The starting design was a nanobody directed at a BTB domain-containing protein from Coprinopsis, and it sat against an acidic, largely helical patch.

Target sequence: MLQVPPSKEMQLYVRDHDYHWYFLTFIVESHLFCVPKYRFVEDSDVFCERYQITDGDDEHDVQSRIPLDVGLVDFRNFLKAFYPRQRTGTLELSDAEWISVLKLSTEWFFNDLRMEAIIQLTDADIGIIER

Starting nanobody sequence: QVQLQESGGGLEQAGDSLRLSCAASGLTFGIRRMGWFRQAPGKEREFVAYIRSSRDTTYYTNSVKGRFTISRDNAKNTVYLQMNSLKPEDTAVYYCARALYNGDPYDESYYQYWGQGTQVTVSS

Predicted structure:
């Protein structure tokens, strides 16, 4: 979309390549999740094709809400690993939480996260892997 | 359907430069995970270069480091391989490849789509 900017608003600002975030909004059951876009876009073309998420600097913030047909607990647990809220230290998730991460990362082909979940669950006790 | 088409191959002299292009079609968004491989006559296909994401996440086989540069143009859905200081041992068919998710860029089985290849011949 080409717009003629006002002359006084001639762009003096440059978007930082690494730290100018775009966001996605997902609907999971009755919950809205507004999360950074970049890892979804960078890590799985399969996910992006499935949910029609484009790689772009579209200045019109995508306000569309993307329904995900997955469990709320599973998705919340997935996000704990995908976008951790911990500020320091090692990420600490329970086996049940890592199982959710494994389930969704496998479903959506987030392979780096899937491998991490496998490592975490393999370091746990015998009989830990759920399907 | 995703299709990859290499171009830019040819006959060069040692020390010359050549730029290969790989145009991707059938995509609904930009290119993220692309690699170049090459196969010399009588040899197995080998990894050359790989680019992932919009940042400088690039990987190169040792024999091309400092001479070859992989880059991409998302507006054109095209990945490039700039080959400088060409050597006769760079003679090969060059293939581009695309991966749909993160994995081991050195492993051919990681990539889901492959081009038909373009011949590069470097004479001494």
């Amino acid at each position: 979309m080409l717009q003629v900017p006002p002359s006084k608003e001639m762009q003096l600002y440059v978007r930082d390549h690494d730290y100018h975030w775009y966001f996605l909004t997902f609907i999971v059951e009755s919950h809205l999740f507004c999360v950074p876009k970049y890892r979804f876009v960078e890590d799985s073309d399969v996910f992006c094709e499935r949910y029609q998420i484009t790689d772009g600097d579209d200045e019109h913030d995508v306000q569309s809400r993307i329904p995900l047909d997955v469990g709320l607990v599973d998705f919340r647990n997935f996000l704990k690993a995908f976008y951790p809220r911990q500020r320091t230290g090692t990420l600490e998730l329970s086996d049940a939480e890592w199982i959710s991460v494994l389930k969704l990362s496998t479903e959506w082909f987030f392979n780096d996260l899937r491998m991490e979940a496998i490592i975490q669950l393999t370091d746990a006790d015998i009989g830990i892997i759920e399907r | 359907q995703v299709q990859l088409q290499e171009s830019g191959g040819g006959l060069e002299q040692a020390g010359d430069s050549l730029r290969l292009s790989c145009a991707a079609s059938g995509l609904t968004f930009g290119i993220r995970r692309m690699g170049w491989f090459r196969q010399a006559p009588g040899k197995e296909r080998e990894f050359v270069a790989y680019i992932r994401s919009s940042r400088d996440t690039t990987y190169y086989t040792n024999s091309v480091k400092g001479r070859f540069t992989i880059s991409r143009d998302n507006a054109k859905n095209t990945v490039y391989l700039q080959m400088n200081s060409l050597k006769p041992e760079d003679t090969a068919v060059y293939y581009c490849a695309r991966a749909l998710y993160n994995g081991d860029p050195y492993d051919e089985s990681y990539y889901q789509y492959w081009g038909q290849g373009t011949q590069v011949t470097v004479s001494s």

Residues are numbered sequentially along each chain, without an antibody numbering scheme. All structures and binding effects here are model predictions, and experiments might show otherwise.

The nanobody's R32, R33 and R98 formed salt bridges with target D45, and F29 lay against the target's D45, C48, E49 and T54. From CDR2, R55 reached target H17 and D18. In CDR3, the binder's L100, Y101 and N102 spanned target D45, V46, F109, N111 and D112. Each step mutated the baseline, meaning the best design so far.

The first step changed L to V at position 100, and the predicted binding outcome against the baseline was a loss. This CDR3 leucine had rested on target D45 and V46 while sharing a backbone hydrogen bond with D45. The variant could not be placed reliably, but valine, being shorter and branched near the backbone, may have fitted that surface less well.

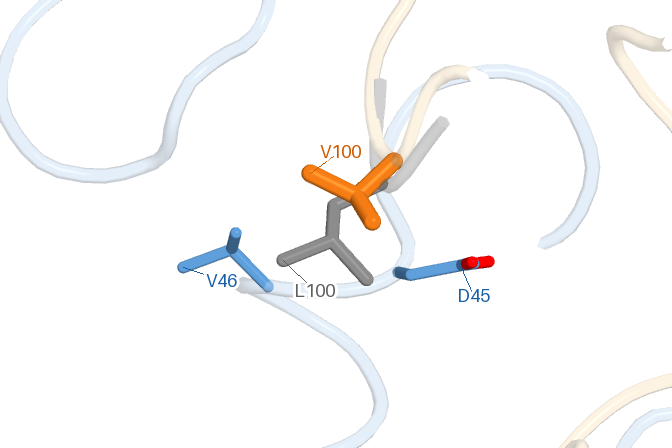
L to V at position 100 beside target D45 and V46, with the old side chain gray, the new one orange and target residues blue. These views use one predicted model apiece and draw its polar contacts as dashes; some don't hold up in repeat predictions, and the text doesn't count them.

Next came R to K at position 33 with N to S at position 102, whose predicted affinity trailed the baseline's by a wide margin. The CDR1 arginine had bonded to the backbone of target E42 and paired with D45, while the CDR3 asparagine had hydrogen-bonded to target D43, N111 and D112. No dependable pose emerged. Lysine keeps the charge but lacks arginine's flat spread of hydrogen-bond donors, and serine has less reach than asparagine, so either could have contributed.

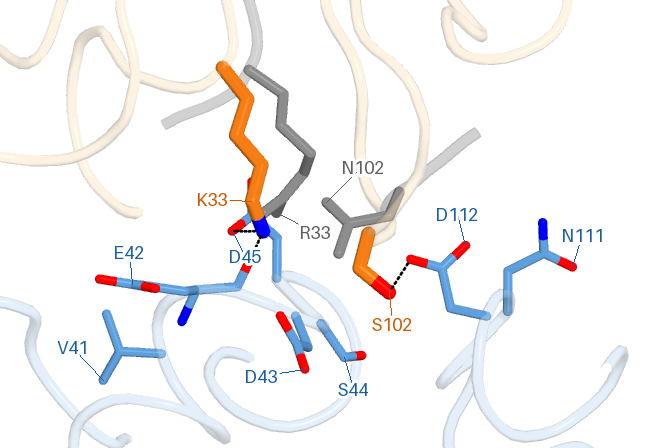
R to K at position 33 and N to S at position 102, near target E42, D43, D45 and D112.

The variant with R to G at position 55 was predicted to bind worse. Glycine removed the side chain that had touched target H17 and formed a salt bridge with D18, and the new placement was uncertain. That contact may have steadied the starting pose, or glycine may have made CDR2 too flexible.

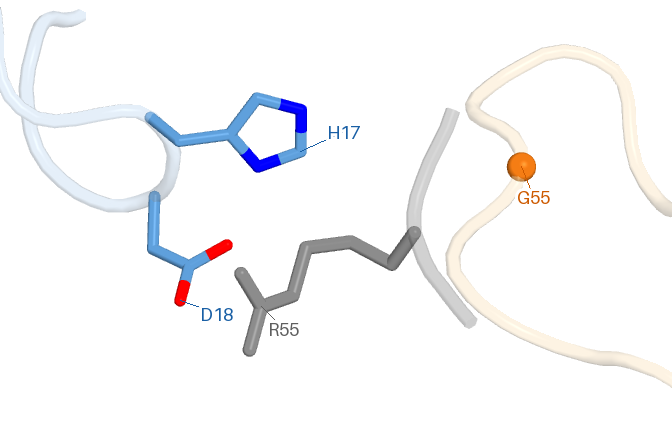
R to G at position 55, laid onto the earlier pose near target H17 and D18.

After R to K at position 33 and N to D at position 102, the binder was expected to hold on more loosely than the baseline. Its pose was unresolved. Aspartate would put a negative charge where asparagine had bonded to the acidic target residues D43 and D112, a plausible penalty, although the lysine's share could not be separated.

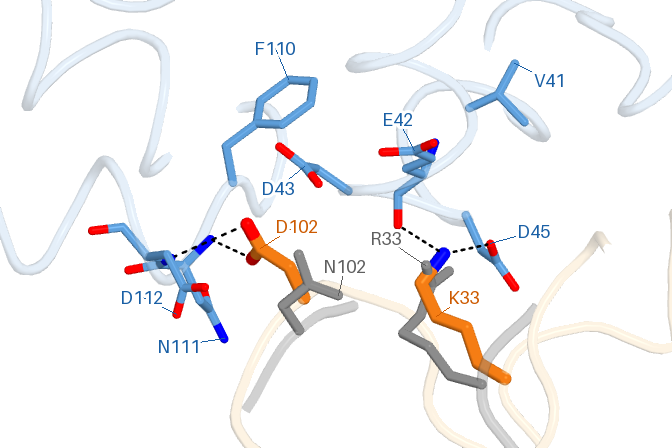
N to D at position 102 and R to K at position 33, near target E42, D43, D45 and D112.

In silico, Y to L at position 101 lowered affinity. The tyrosine had lain against target F109 and N111, and the variant had no trustworthy pose. Leucine is hydrophobic but lacks a broad aromatic face, which may matter beside a phenylalanine.

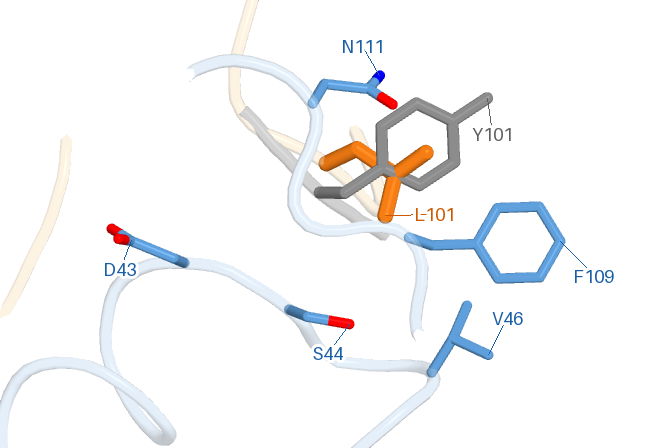
Y to L at position 101, with target V46, F109 and N111.

For F to N at position 29, the predicted outcome was a gain. The ring had leaned on target D45, C48, E49 and T54. Asparagine instead contacted target V41, T54 and D55 and hydrogen-bonded to the backbone of I53 and D55, suggesting that this exposed stretch of loop suited a small amide. Elsewhere, binder R52 gained a salt bridge with target D112, and binder R32 lost its bond to the target V41 backbone. This variant became the baseline.

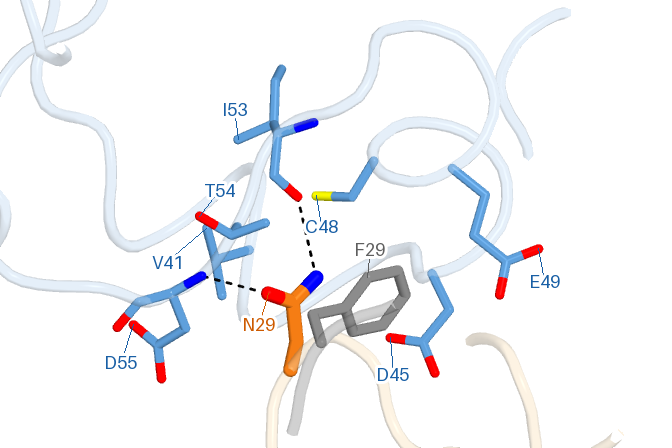
F to N at position 29, among target V41, D45, C48, I53, T54 and D55.

The affinity computed for N to D at position 29 with G to N at position 103 fell far below the baseline's. No reliable pose was found. Aspartate lacks the amide donor that could serve the target's I53 and D55 backbone, and it brings like charge toward D55. The CDR3 glycine had only grazed target N111, but a side chain there might have strained the loop.

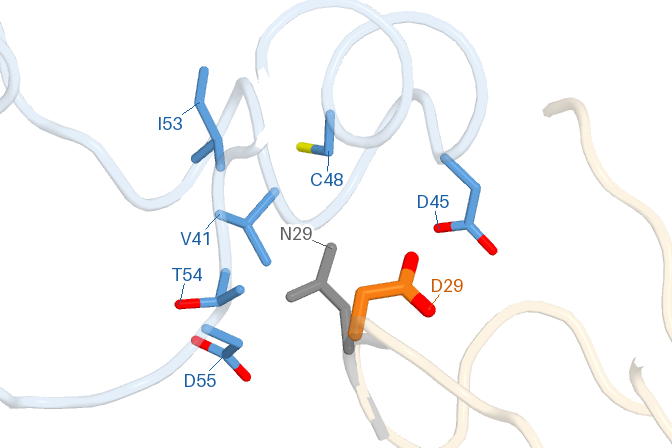
N to D at position 29, laid onto the earlier pose near target I53, T54 and D55.

The variant carrying Y to I at position 101 was modelled as a weaker binder. In this baseline the tyrosine touched target V46 and F109, whereas isoleucine kept F109 and traded V46 for N111. Together with the leucine result, this suggested that aliphatic bulk did not replace the aromatic side chain.

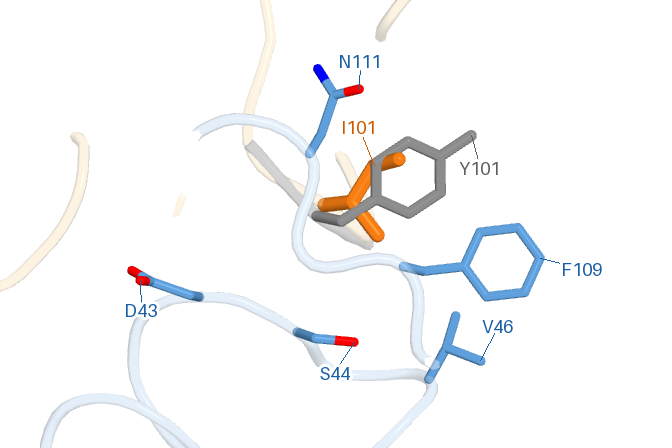
Y to I at position 101, with target V46, F109 and N111.

With R to F at position 33 and R to Y at position 55, the predicted hold was looser than the baseline's. Phenylalanine lay against target E42, D43 and D45 but could make neither the arginine's salt bridge nor its hydrogen bond. Position 55 merely exchanged a glancing contact with target D18 for one with E42. Binder Y101 gained contacts and R32 recovered its backbone bond, while N102 lost contacts. Putting a nonpolar ring among carboxylates was the likelier cost, though it was not tested alone.

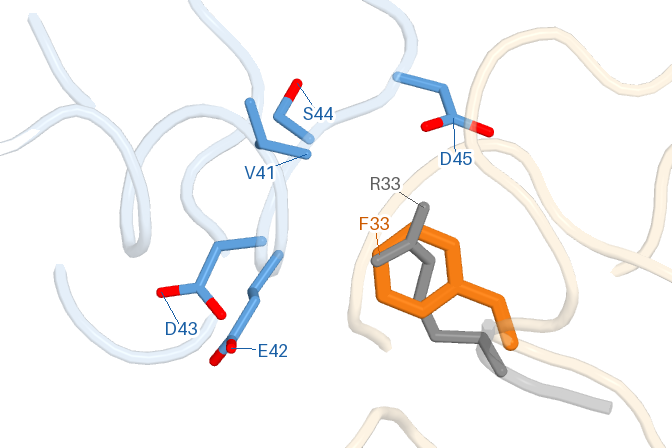
R to F at position 33, facing target E42, D43 and D45.

In the calculations, R to G at position 55 with L to F at position 100 sharply lowered affinity and left the pose undetermined. The arginine by now only brushed target D18, whereas the leucine still sat on D45 and V46. A rigid ring may have crowded that site, but glycine had already been unfavorable by itself.

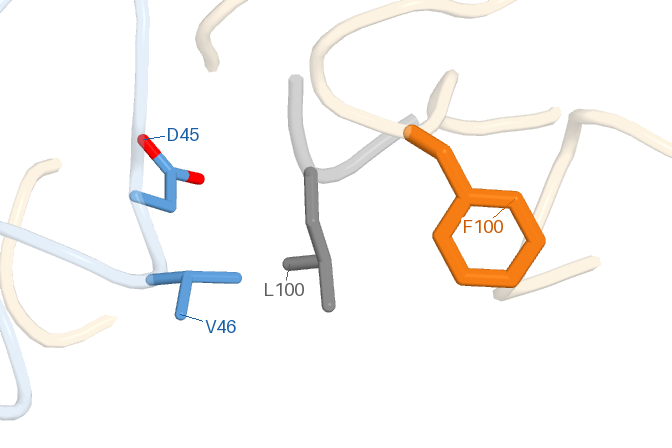
L to F at position 100, laid onto the earlier pose beside target D45 and V46.

The predicted result of T to Y at position 28 with R to S at position 55 was a gain over the baseline. Threonine had hydrogen-bonded to target E49, while tyrosine spread across C48, E49 and I53 and bonded to the backbone of C48 and I53. Serine made no lasting contact. Binder N102 engaged target D43 more and D112 less, and binder Y101 picked up target N111. The larger CDR1 footprint probably helped, and both mutations were carried forward.

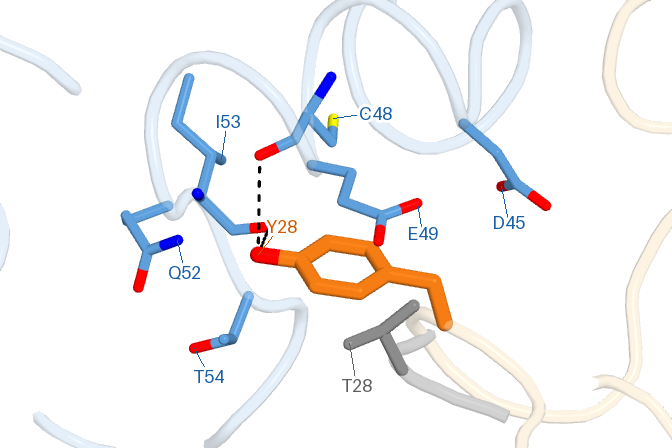
T to Y at position 28, against target C48, E49 and I53.

The expected affinity with R to A at position 52 and L to H at position 100 lagged far behind the baseline's. Neither residue at position 52 held a persistent contact in this comparison, and histidine kept leucine's backbone hydrogen bond with target D45. The contacts did not explain the drop.

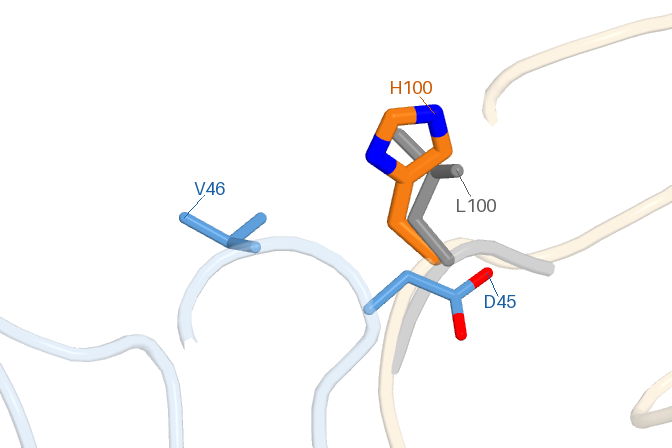
L to H at position 100, beside target D45 and V46.

The variant with Y to F at position 28 and S to P at position 55 was predicted to bind far better. Without the hydroxyl, the ring lost its hydrogen bonds but extended its contacts from target C48, E49 and I53 to Q52 and T54. Binder G30 gained a backbone bond to target D55, and binder R32 gave up its D55 salt bridge while engaging V41 and E42. Binder N29 and Y101 lost touch with target V41 and N111, respectively. Proline, like serine, stayed clear of the target, but may have stiffened CDR2. The pair entered the baseline, their contributions unseparated.

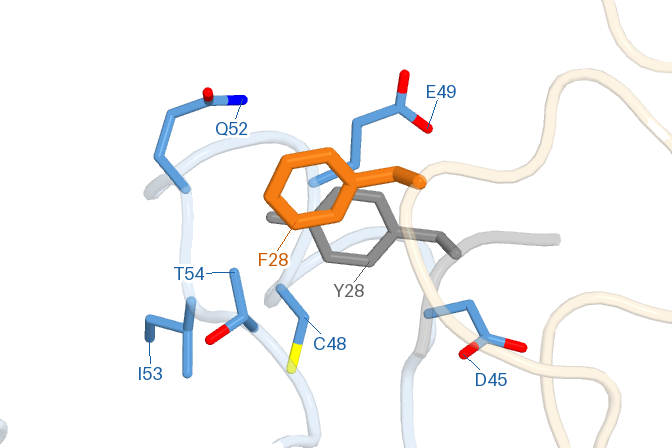
Y to F at position 28, among target C48, E49, Q52, I53 and T54.

After A to T at position 99 and G to A at position 103, the modelled grip was much looser than the baseline's, with no credible pose. The original residues had only skimmed target D45 and N111, so lost contacts explained little. Larger side chains may have disturbed the shape of CDR3.

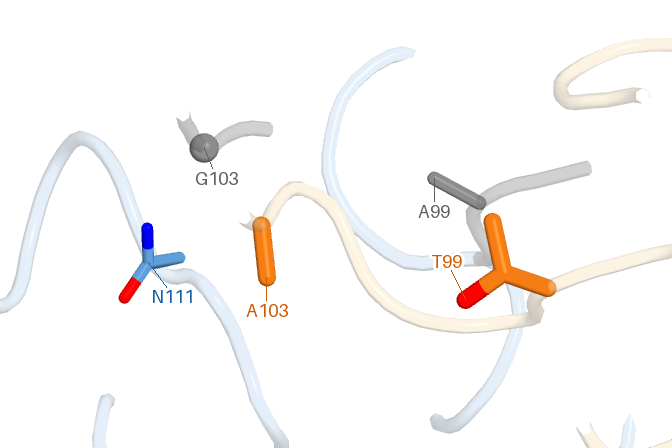
A to T at position 99 and G to A at position 103, with target N111.

By computation, S to T at position 54 with R to V at position 98 reduced affinity. Threonine still touched target E42 but lost serine's hydrogen bond to it, and valine gave up the salt bridge with target D45. Binder R32 formed salt bridges with target D45 and D55, while G30 lost its bond to D55. The rearrangement apparently did not repay the losses.

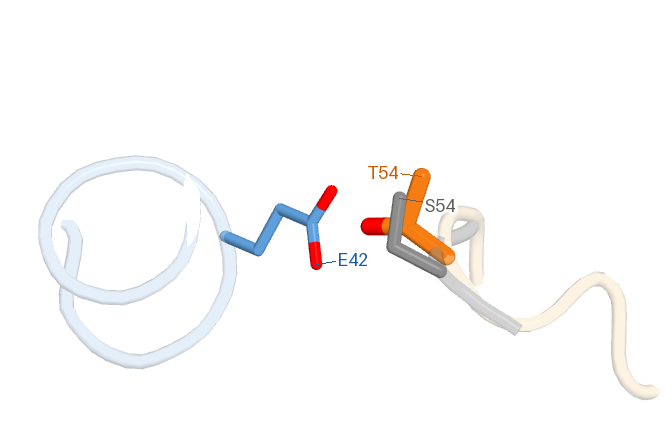
S to T at position 54, beside target E42.

For F to E at position 28 with L to M at position 100, the predicted outcome was a large loss, and the placement was unreliable. Glutamate replaced the ring covering target C48, E49 and Q52 through T54, and may have been repelled by E49. Methionine might also have fitted target D45 and V46 less well than leucine.

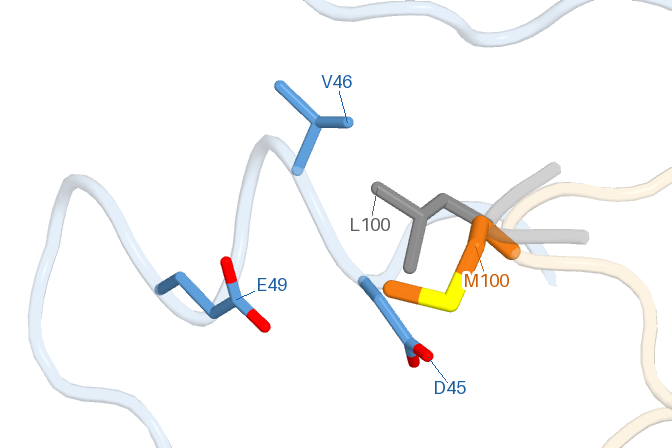
L to M at position 100, near target D45, V46 and E49.

The best design overall carried T to F at position 28, F to N at position 29 and R to P at position 55. It was predicted to bind far better than the start, with a confidently modelled interface.

Final nanobody sequence: QVQLQESGGGLEQAGDSLRLSCAASGLFNGIRRMGWFRQAPGKEREFVAYIRSSPDTTYYTNSVKGRFTISRDNAKNTVYLQMNSLKPEDTAVYYCARALYNGDPYDESYYQYWGQGTQVTVSS

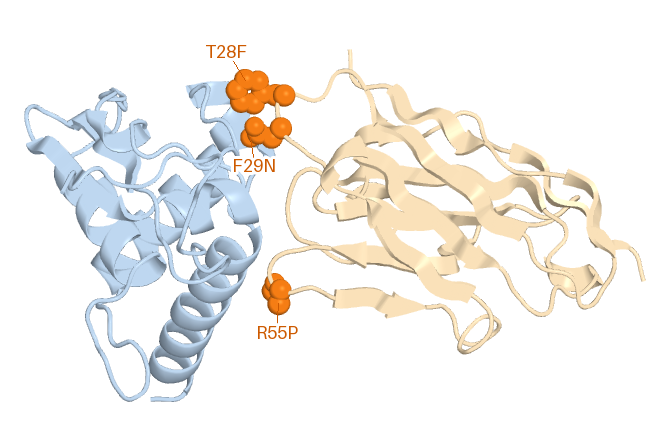
The final complex, with the target pale blue, the binder pale orange and side chains that differ from the start as orange spheres.

For this target, the predictions favored an aromatic ring at binder position 28 over the target's C48 to T54 stretch, next to a neutral amide at 29 bonding to the target's I53 and D55 backbone. They favored arginines at binder positions 33 and 98 around target D45, with binder R32 and S54 hydrogen-bonding to target V41 and E42, respectively. In CDR3, the preferred residues were leucine at 100 against target D45 and V46, tyrosine at 101 against F109, and asparagine at 102 beside N111 and D112. Binder position 55 needed no target contact in the end and accepted proline, though glycine fared poorly.

The clearest things to avoid were shortening L100 to valine and making Y101 aliphatic, since these were tested alone. Paired mutations also argued, less firmly, against acidic side chains at binder positions 28, 29 and 102, against replacing R33 or R98, and against enlarging A99 or G103.